How does a binder grip a mostly helical surface where small nonpolar side chains lie among charged ones? It has to cover the nonpolar patches while leaving each charge either a partner or access to water. That is the problem posed by this site on an HTH_XRE domain containing protein from an uncultured Caudovirales phage, and the binder is a nanobody. All structures and outcomes here are computed predictions, with no experimental check.

Target sequence: METTTQAAIRVIREKAERSGFTLSDVAYAAGVDKAQVSRWSTGKVTPLYSAVIKLQEACDALVEVRLAQLQKEREQ

Starting nanobody: QVQLQESGGGLVQAGGSLRLSCAASGSDSQPVAMGWYRQAPGKQREFVAISLGALKIYAGSVKGRFTISRDNAKNTVYLQMNSLEPEDTAVYYCNVYKGLRKYWGQGTQVTVSA

Predicted starting complex, target first:
């Protein structure tokens, strides 16, 4: 059974993957150890809310940059 | 609420250099991402560079010429722009991601004459 925290991390991972990033890429960008994010995903550890927000912020920034770069390439 | 103060724009001849600064205030924690976009007249705002934790990502058109850096103690991001070309002429905007929101500065004009 998936907790609310596990669901939030799954949604972050899915958003990242749609733009070609792994959850590990998001963790690295957020300054969060990927092993710790793995423990959060499996429910072994419950993260602070602020840590989940950092992951979401990093994910959103990566995705936006990727989309902007792709849009620029198409305008060639 | 995050406030962004940009500086360092101006007029420069092709081949010259400028350094932009953007200080973020109004938050007691560091933004995860701080970056630069630019908008030339009649064009859409385009990505220039972003500092995202330890990652630095650049648009292809500026790679090798521009360098982004941060001073986390001051919540300030810098853009060192070298080998400037007339095509770099634009209003340069700082942005940050904080609290699931994007914040933008007022913009600073960079004009590169031939």
């Amino acid at each position: 059974m998936e907790t609310t925290t596990q669901a939030a991390i799954r949604v972050i991972r899915e958003k990242a993957e749609r733009s070609g990033f792994t959850l590990s890429d998001v963790a690295y960008a957020a300054g969060v150890d990927k092993a710790q994010v793995s423990r959060w995903s499996t429910g072994k550890v419950t993260p602070l809310y602020s840590a989940v927000i950092k992951l979401q912020e990093a994910c959103d920034a990566l995705v936006e940059v990727r989309l902007a770069q792709l849009q620029k390439e198409r305008e060639q | 609420q995050v406030q962004l103060q940009e500086s360092g724009g101006g007029l420069v001849q092709a081949g010259g250099s400028l350094r932009l600064s953007c200080a973020a205030s109004g938050s007691d924690s560091q933004p995860v991402a701080m970056g630069w976009y630019r908008q030339a007249p009649g064009k859409q705002r385009e990505f220039v560079a972003i500092s995202l934790g330890a990652l630095k990502i650049y648009a292809g058109s500026v790679k090798g010429r521009f360098t982004i850096s941060r001073d986390n103690a001051k919540n300030t991001v810098y853009l060192q722009m070298n080998s400037l070309e007339p095509e770099d002429t634009a209003v340069y905007y700082c942005n940050v991601y904080k609290g699931l929101r994007k914040y933008w500065g007022q913009g600073t004009q960079v004009t590169v004459s031939a």

Residues are numbered sequentially along each chain, not by an antibody scheme. At the start, the binder's V32 in CDR1 rests on target K54, E57 and A58. CDR2 lies against target Y28, A29 and a nonpolar patch of A58, A61, L62 and V65, while CDR3 faces the target's acidic E57, D60 and E64. In the binder's framework, F47 touches target V65 and Q69, and E46 forms a salt bridge with target K72.

Is the design with Y to F at position 97 likely to gain or lose affinity? Likely neither; predicted affinity holds, and the starting design stays. In CDR3, Y97 lies against target D60, A61 and E64 and hydrogen bonds to E64. Phenylalanine keeps the packing but lacks the hydroxyl for that bond. Binder F47 also leaves target Q69, and binder G53 loses its backbone hydrogen bond with target A29, so none of these lost contacts appears essential.

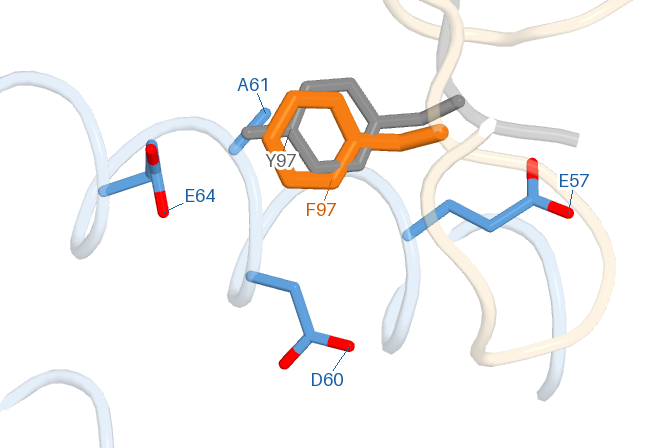
Y to F at binder position 97, with the old side chain in gray, the new one in orange, and target E57, D60, A61 and E64 in blue. Throughout, dashed lines are the polar contacts of just the one model drawn; some don't hold up in repeat predictions, and the text doesn't count them.

In terms of binding, is L to R at position 52 an improvement or a regression? A large predicted regression, and the edit is dropped. L52 in CDR2 sits among target A29, A58, A61 and L62, all nonpolar. With arginine, no reliable bound arrangement emerges, probably because this patch offers nothing to compensate a long, charged side chain for leaving water.

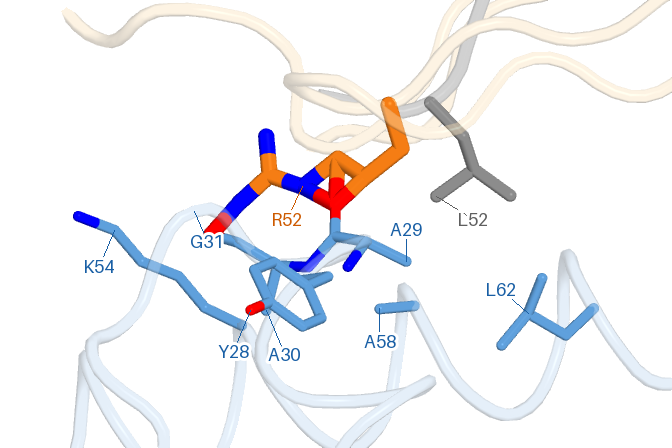
L to R at binder position 52, with target residues including A29, A58 and L62.

Does Y to W at position 97 push affinity up or down? Neither direction, the prediction suggests, so tyrosine stays. Tryptophan covers the same target residues, D60, A61 and E64, and also donates a hydrogen bond to E64. Binder Y37 gains a hydrogen bond to target E64, while binder F47 loses touch with target Q69. The larger ring seems to fit without adding an advantage.

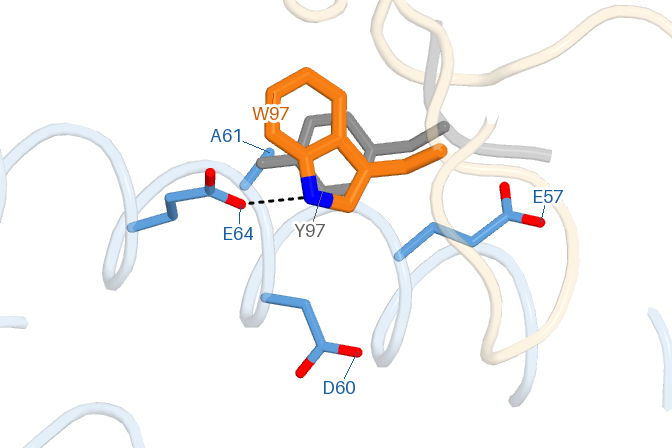
Y to W at binder position 97, beside target E57, D60, A61 and E64.

Does L to T at position 100 give better affinity than the best design so far? Yes, predicted affinity is better, and the edit is carried forward. L100 in CDR3 leans on target I53 and Q56, and its backbone hydrogen bonds to target E57. The smaller, polar threonine only grazes Q56.

Elsewhere, binder V32 gains a backbone hydrogen bond to target E57, binder Y97 settles against that same glutamate, and binder I57 meets target V65. Binder F47 and G53 lose their contacts with target Q69 and A29, respectively. Since position 100 itself touches less, the benefit may come from how the rest of the interface settles.

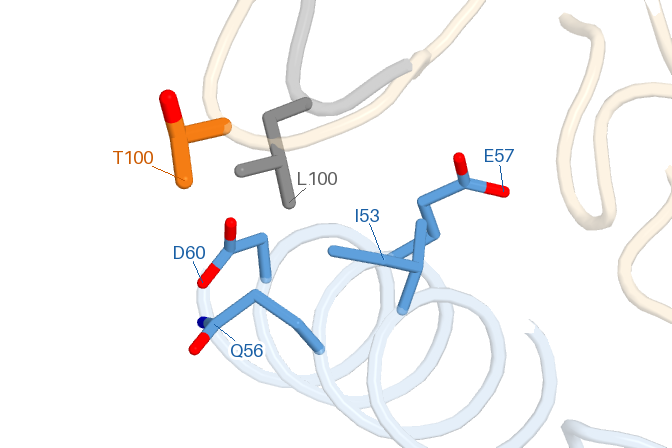
L to T at binder position 100, near target I53, Q56, E57 and D60.

Does Y to I at position 97 improve recognition of the target? No, predicted recognition worsens, and tyrosine is kept. In the best design so far, Y97 covers target E57, D60 and A61 and hydrogen bonds to E64. Isoleucine touches only E57 and A61. Phenylalanine does without the hydrogen bond, so the likelier problem is that a short, branched side chain cannot span the surface as a ring does.

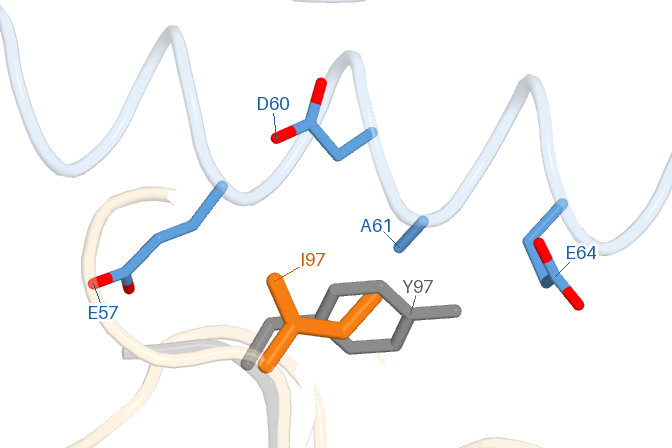
Y to I at binder position 97, with target E57, D60, A61 and E64.

Is Y to H at position 97 likely to raise or lower affinity? Likely neither; computed affinity stays about level, and the edit is not adopted. Histidine lies against target D60, A61 and E64 and keeps the hydrogen bond to E64, though it no longer touches E57. Binder F47 regains target Q69 as binder I57 leaves target V65. Even a small, polar ring appears sufficient here.

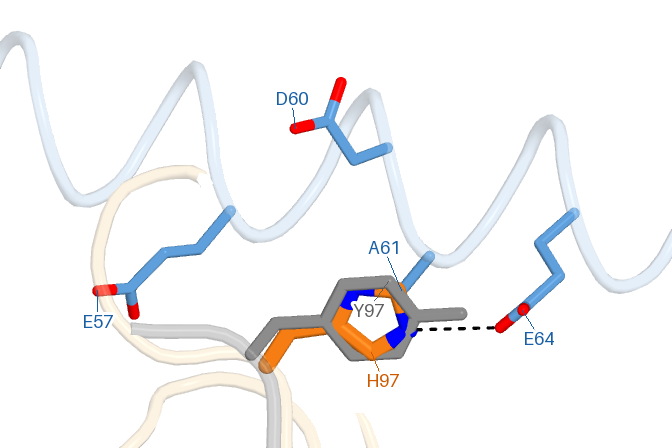
Y to H at binder position 97, alongside target E57, D60, A61 and E64.

For binding, is G to L at position 99 an improvement or a regression? A predicted regression, so glycine remains. Both residues hydrogen bond to target E57 through the CDR3 backbone, and the leucine side chain adds no contact. Binder G53 recovers its bond with target A29, but binder V32 loses its bond to target E57, Y97 its packing on E57, and I57 its packing on target V65. Glycine's small size or flexibility may help the loop sit favorably.

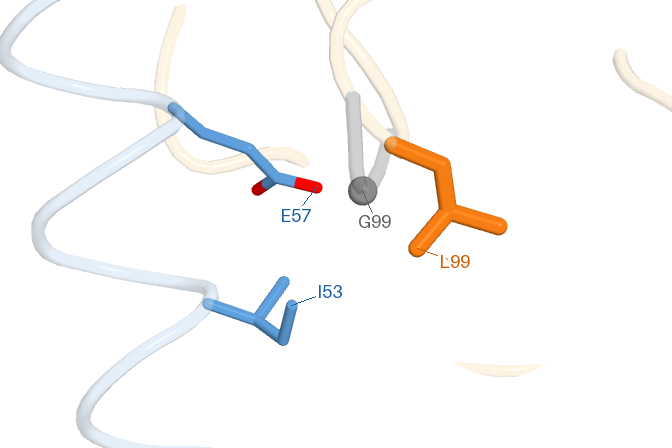
G to L at binder position 99, near target I53 and E57.

Which way does L to E at position 55 move affinity? Neither way, by the prediction, and leucine stays. L55 in CDR2 touches target Y28 and A29, whereas glutamate touches only Y28. Binder F47 and G53 regain target Q69 and A29, while binder L52 and Y97 slip off target A61 and E57, respectively. This position tolerates a charge, perhaps because the carboxylate can remain in water.

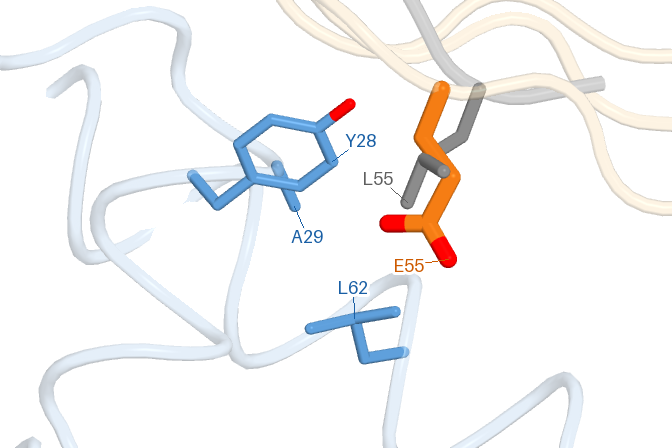
L to E at binder position 55, with target Y28, A29 and L62.

Does Y to S at position 97 give better affinity than the best design so far? No, predicted affinity is far poorer, and the edit is discarded. Tyrosine spans target E57, D60 and A61 and bonds to E64, but the serine design cannot be placed on the target with confidence. A hydroxyl on so short a side chain seems no substitute for the ring.

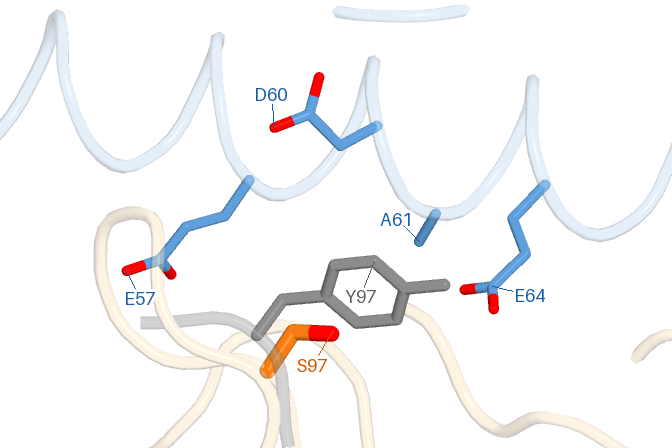
Y to S at binder position 97, beside target E57, D60, A61 and E64.

Does A to N at position 54 confer improved recognition of the target? Yes, modelled recognition improves, and N54 joins T100 in the best design so far. Alanine at this CDR2 position only brushes target Y28. Asparagine rests against Y28, hydrogen bonds to its backbone, and makes a backbone-to-backbone bond with target A29.

Binder G53 also recovers its bond with target A29, and binder F47 returns to target Q69, although binder V32 and L52 lose packing on target E57 and A61, respectively. The gain plausibly comes from a closer fit at the end of a target helix, where backbone groups are often free to take partners.

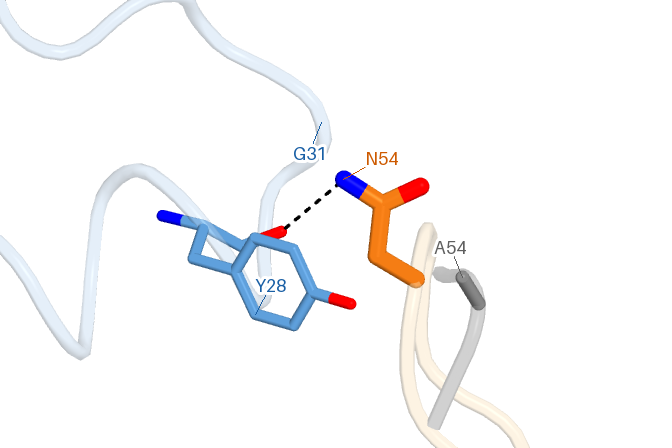
A to N at binder position 54, near target Y28 and G31.

With binder T100 and N54 in place, is Y to F at position 97 likely to gain or lose affinity? Likely neither; affinity is expected to hold, and tyrosine is retained. Phenylalanine keeps the packing on target D60, A61 and E64, giving up the E57 contact and the hydrogen bond to E64. Again the ring seems to matter more than its hydroxyl.

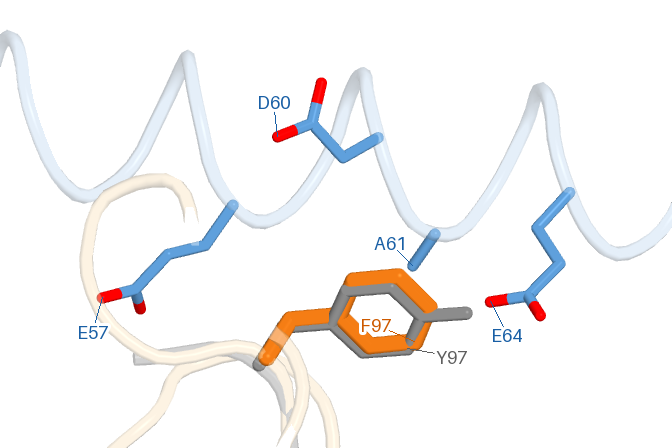
Y to F at binder position 97, with target E57, D60, A61 and E64.

Is K to Y at position 102 an improvement or a regression in binding? A large regression in the prediction, so lysine stays. K102 in CDR3 lies against target E64 and forms a salt bridge with it. The tyrosine design yields no trustworthy model of the complex. Losing the charge pair probably contributes, and a bulky ring may also be hard to accommodate.

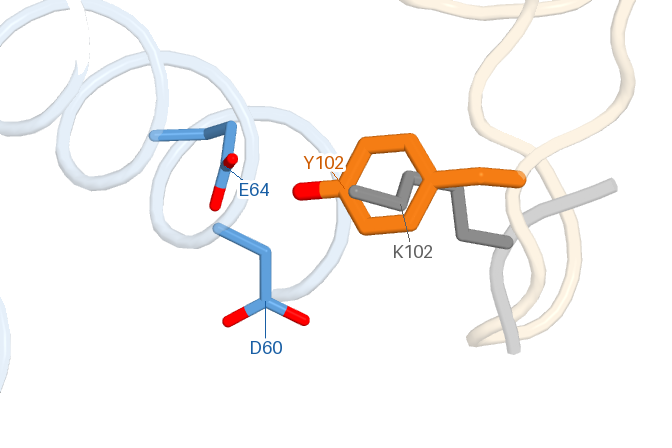
K to Y at binder position 102, beside target D60 and E64.

Does L to K at position 52 push affinity up or down? Far down, by the prediction, and leucine is kept. In the best design so far, L52 nestles against target A29 and L62. With lysine, as with arginine, the binder finds no convincing placement, which supports the idea that this nonpolar patch rejects long, positively charged side chains.

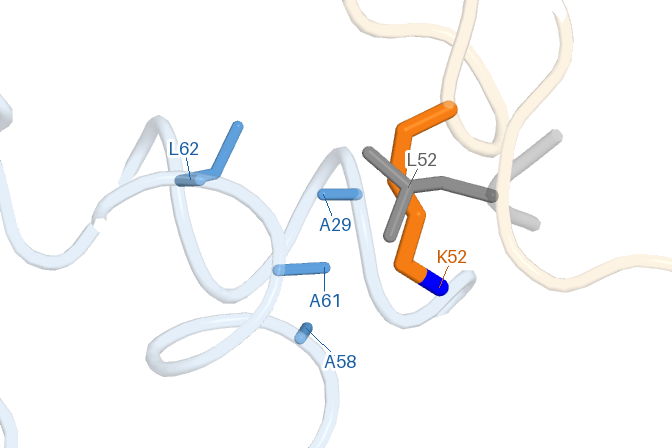
L to K at binder position 52, with target A29, A58, A61 and L62.

Does G to I at position 53 give better affinity than the best design so far? Yes, computed affinity is better, and the edit is carried forward with N54 and T100. Glycine in CDR2 offers only a backbone hydrogen bond with target A29. Isoleucine preserves it and lays a side chain over target A30 and G31, while binder V32 also reaches A30. These small target residues seem to leave room for a nonpolar group to cover them.

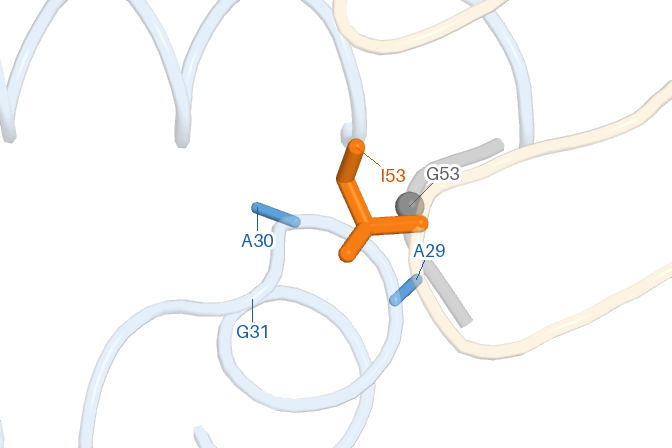
G to I at binder position 53, alongside target A29, A30 and G31.

Does K to E at position 102 improve recognition of the target? No, recognition is predicted to worsen, and lysine remains. The salt bridge with target E64 gives way to neighboring negative charges, and binder Y97 loses both its hydrogen bond to E64 and its packing on target E57. Repulsion is a likely cause, though the contacts do not explain why glutamate costs less than neutral tyrosine does.

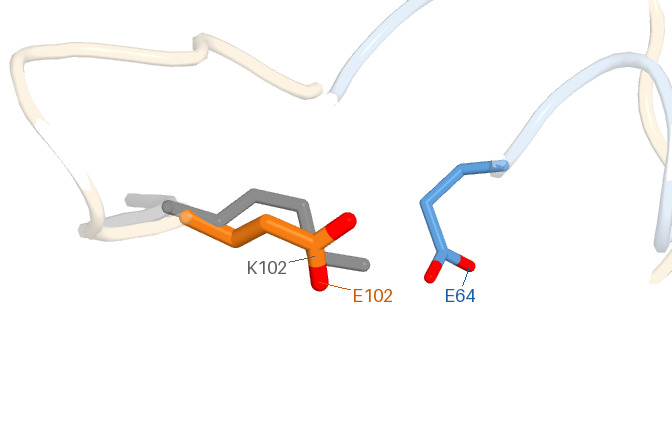
K to E at binder position 102, next to target E64.

Is the design with N to K at position 54 likely to gain or lose affinity? Likely neither; predicted affinity is about the same, and asparagine stays. Lysine gives up the hydrogen bond to the backbone of target Y28, but keeps the backbone bond with target A29 and lies along Y28, A29 and G31. The wider packing may offset the loss, or the A29 bond and Y28 packing that both residues share may be what counts.

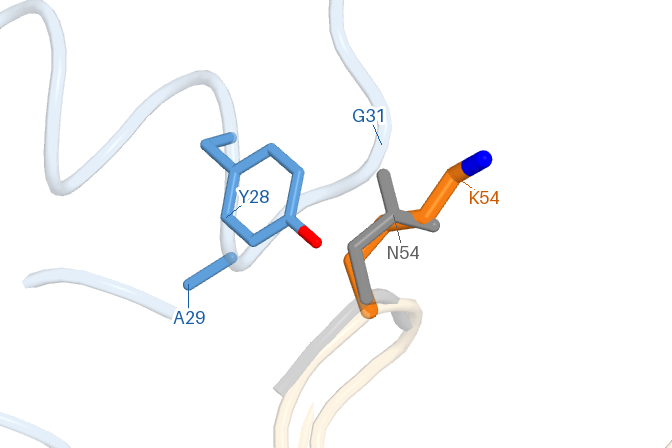
N to K at binder position 54, with target Y28, A29 and G31.

The best design overall combines G to I at position 53, A to N at position 54 and L to T at position 100. It is predicted to bind far better than the starting design, and its interface is modelled with confidence.

Final nanobody: QVQLQESGGGLVQAGGSLRLSCAASGSDSQPVAMGWYRQAPGKQREFVAISLINLKIYAGSVKGRFTISRDNAKNTVYLQMNSLEPEDTAVYYCNVYKGTRKYWGQGTQVTVSA

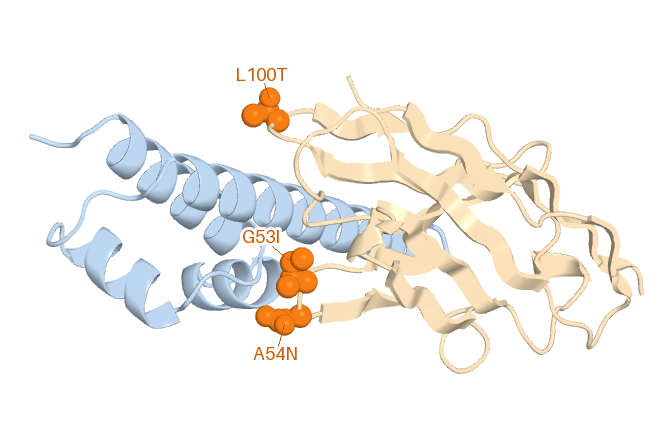
The whole final complex, with the target in pale blue, the binder in pale orange, and the side chains that differ from the start as orange spheres.

Against this target, the predictions favor a CDR2 that combines nonpolar packing with backbone hydrogen bonds. That means leucine at binder position 52 against target A29, A58 and L62, isoleucine at 53 over target A30 and G31, and asparagine or lysine at 54 against target Y28 and A29. Position 55 accepts leucine or glutamate. Binder V32, E46, F47, I50 and I57 also contribute contacts, but their preferences are untested.

Along the target's acidic stretch, the predictions favor an aromatic ring at binder position 97, where tyrosine, phenylalanine, tryptophan and histidine perform alike, together with glycine at 99, threonine at 100 and a lysine at 102 to pair with target E64. They argue against leucine at 99, isoleucine at 97 and glutamate at 102, and most strongly against serine at 97, tyrosine at 102, and arginine or lysine at 52.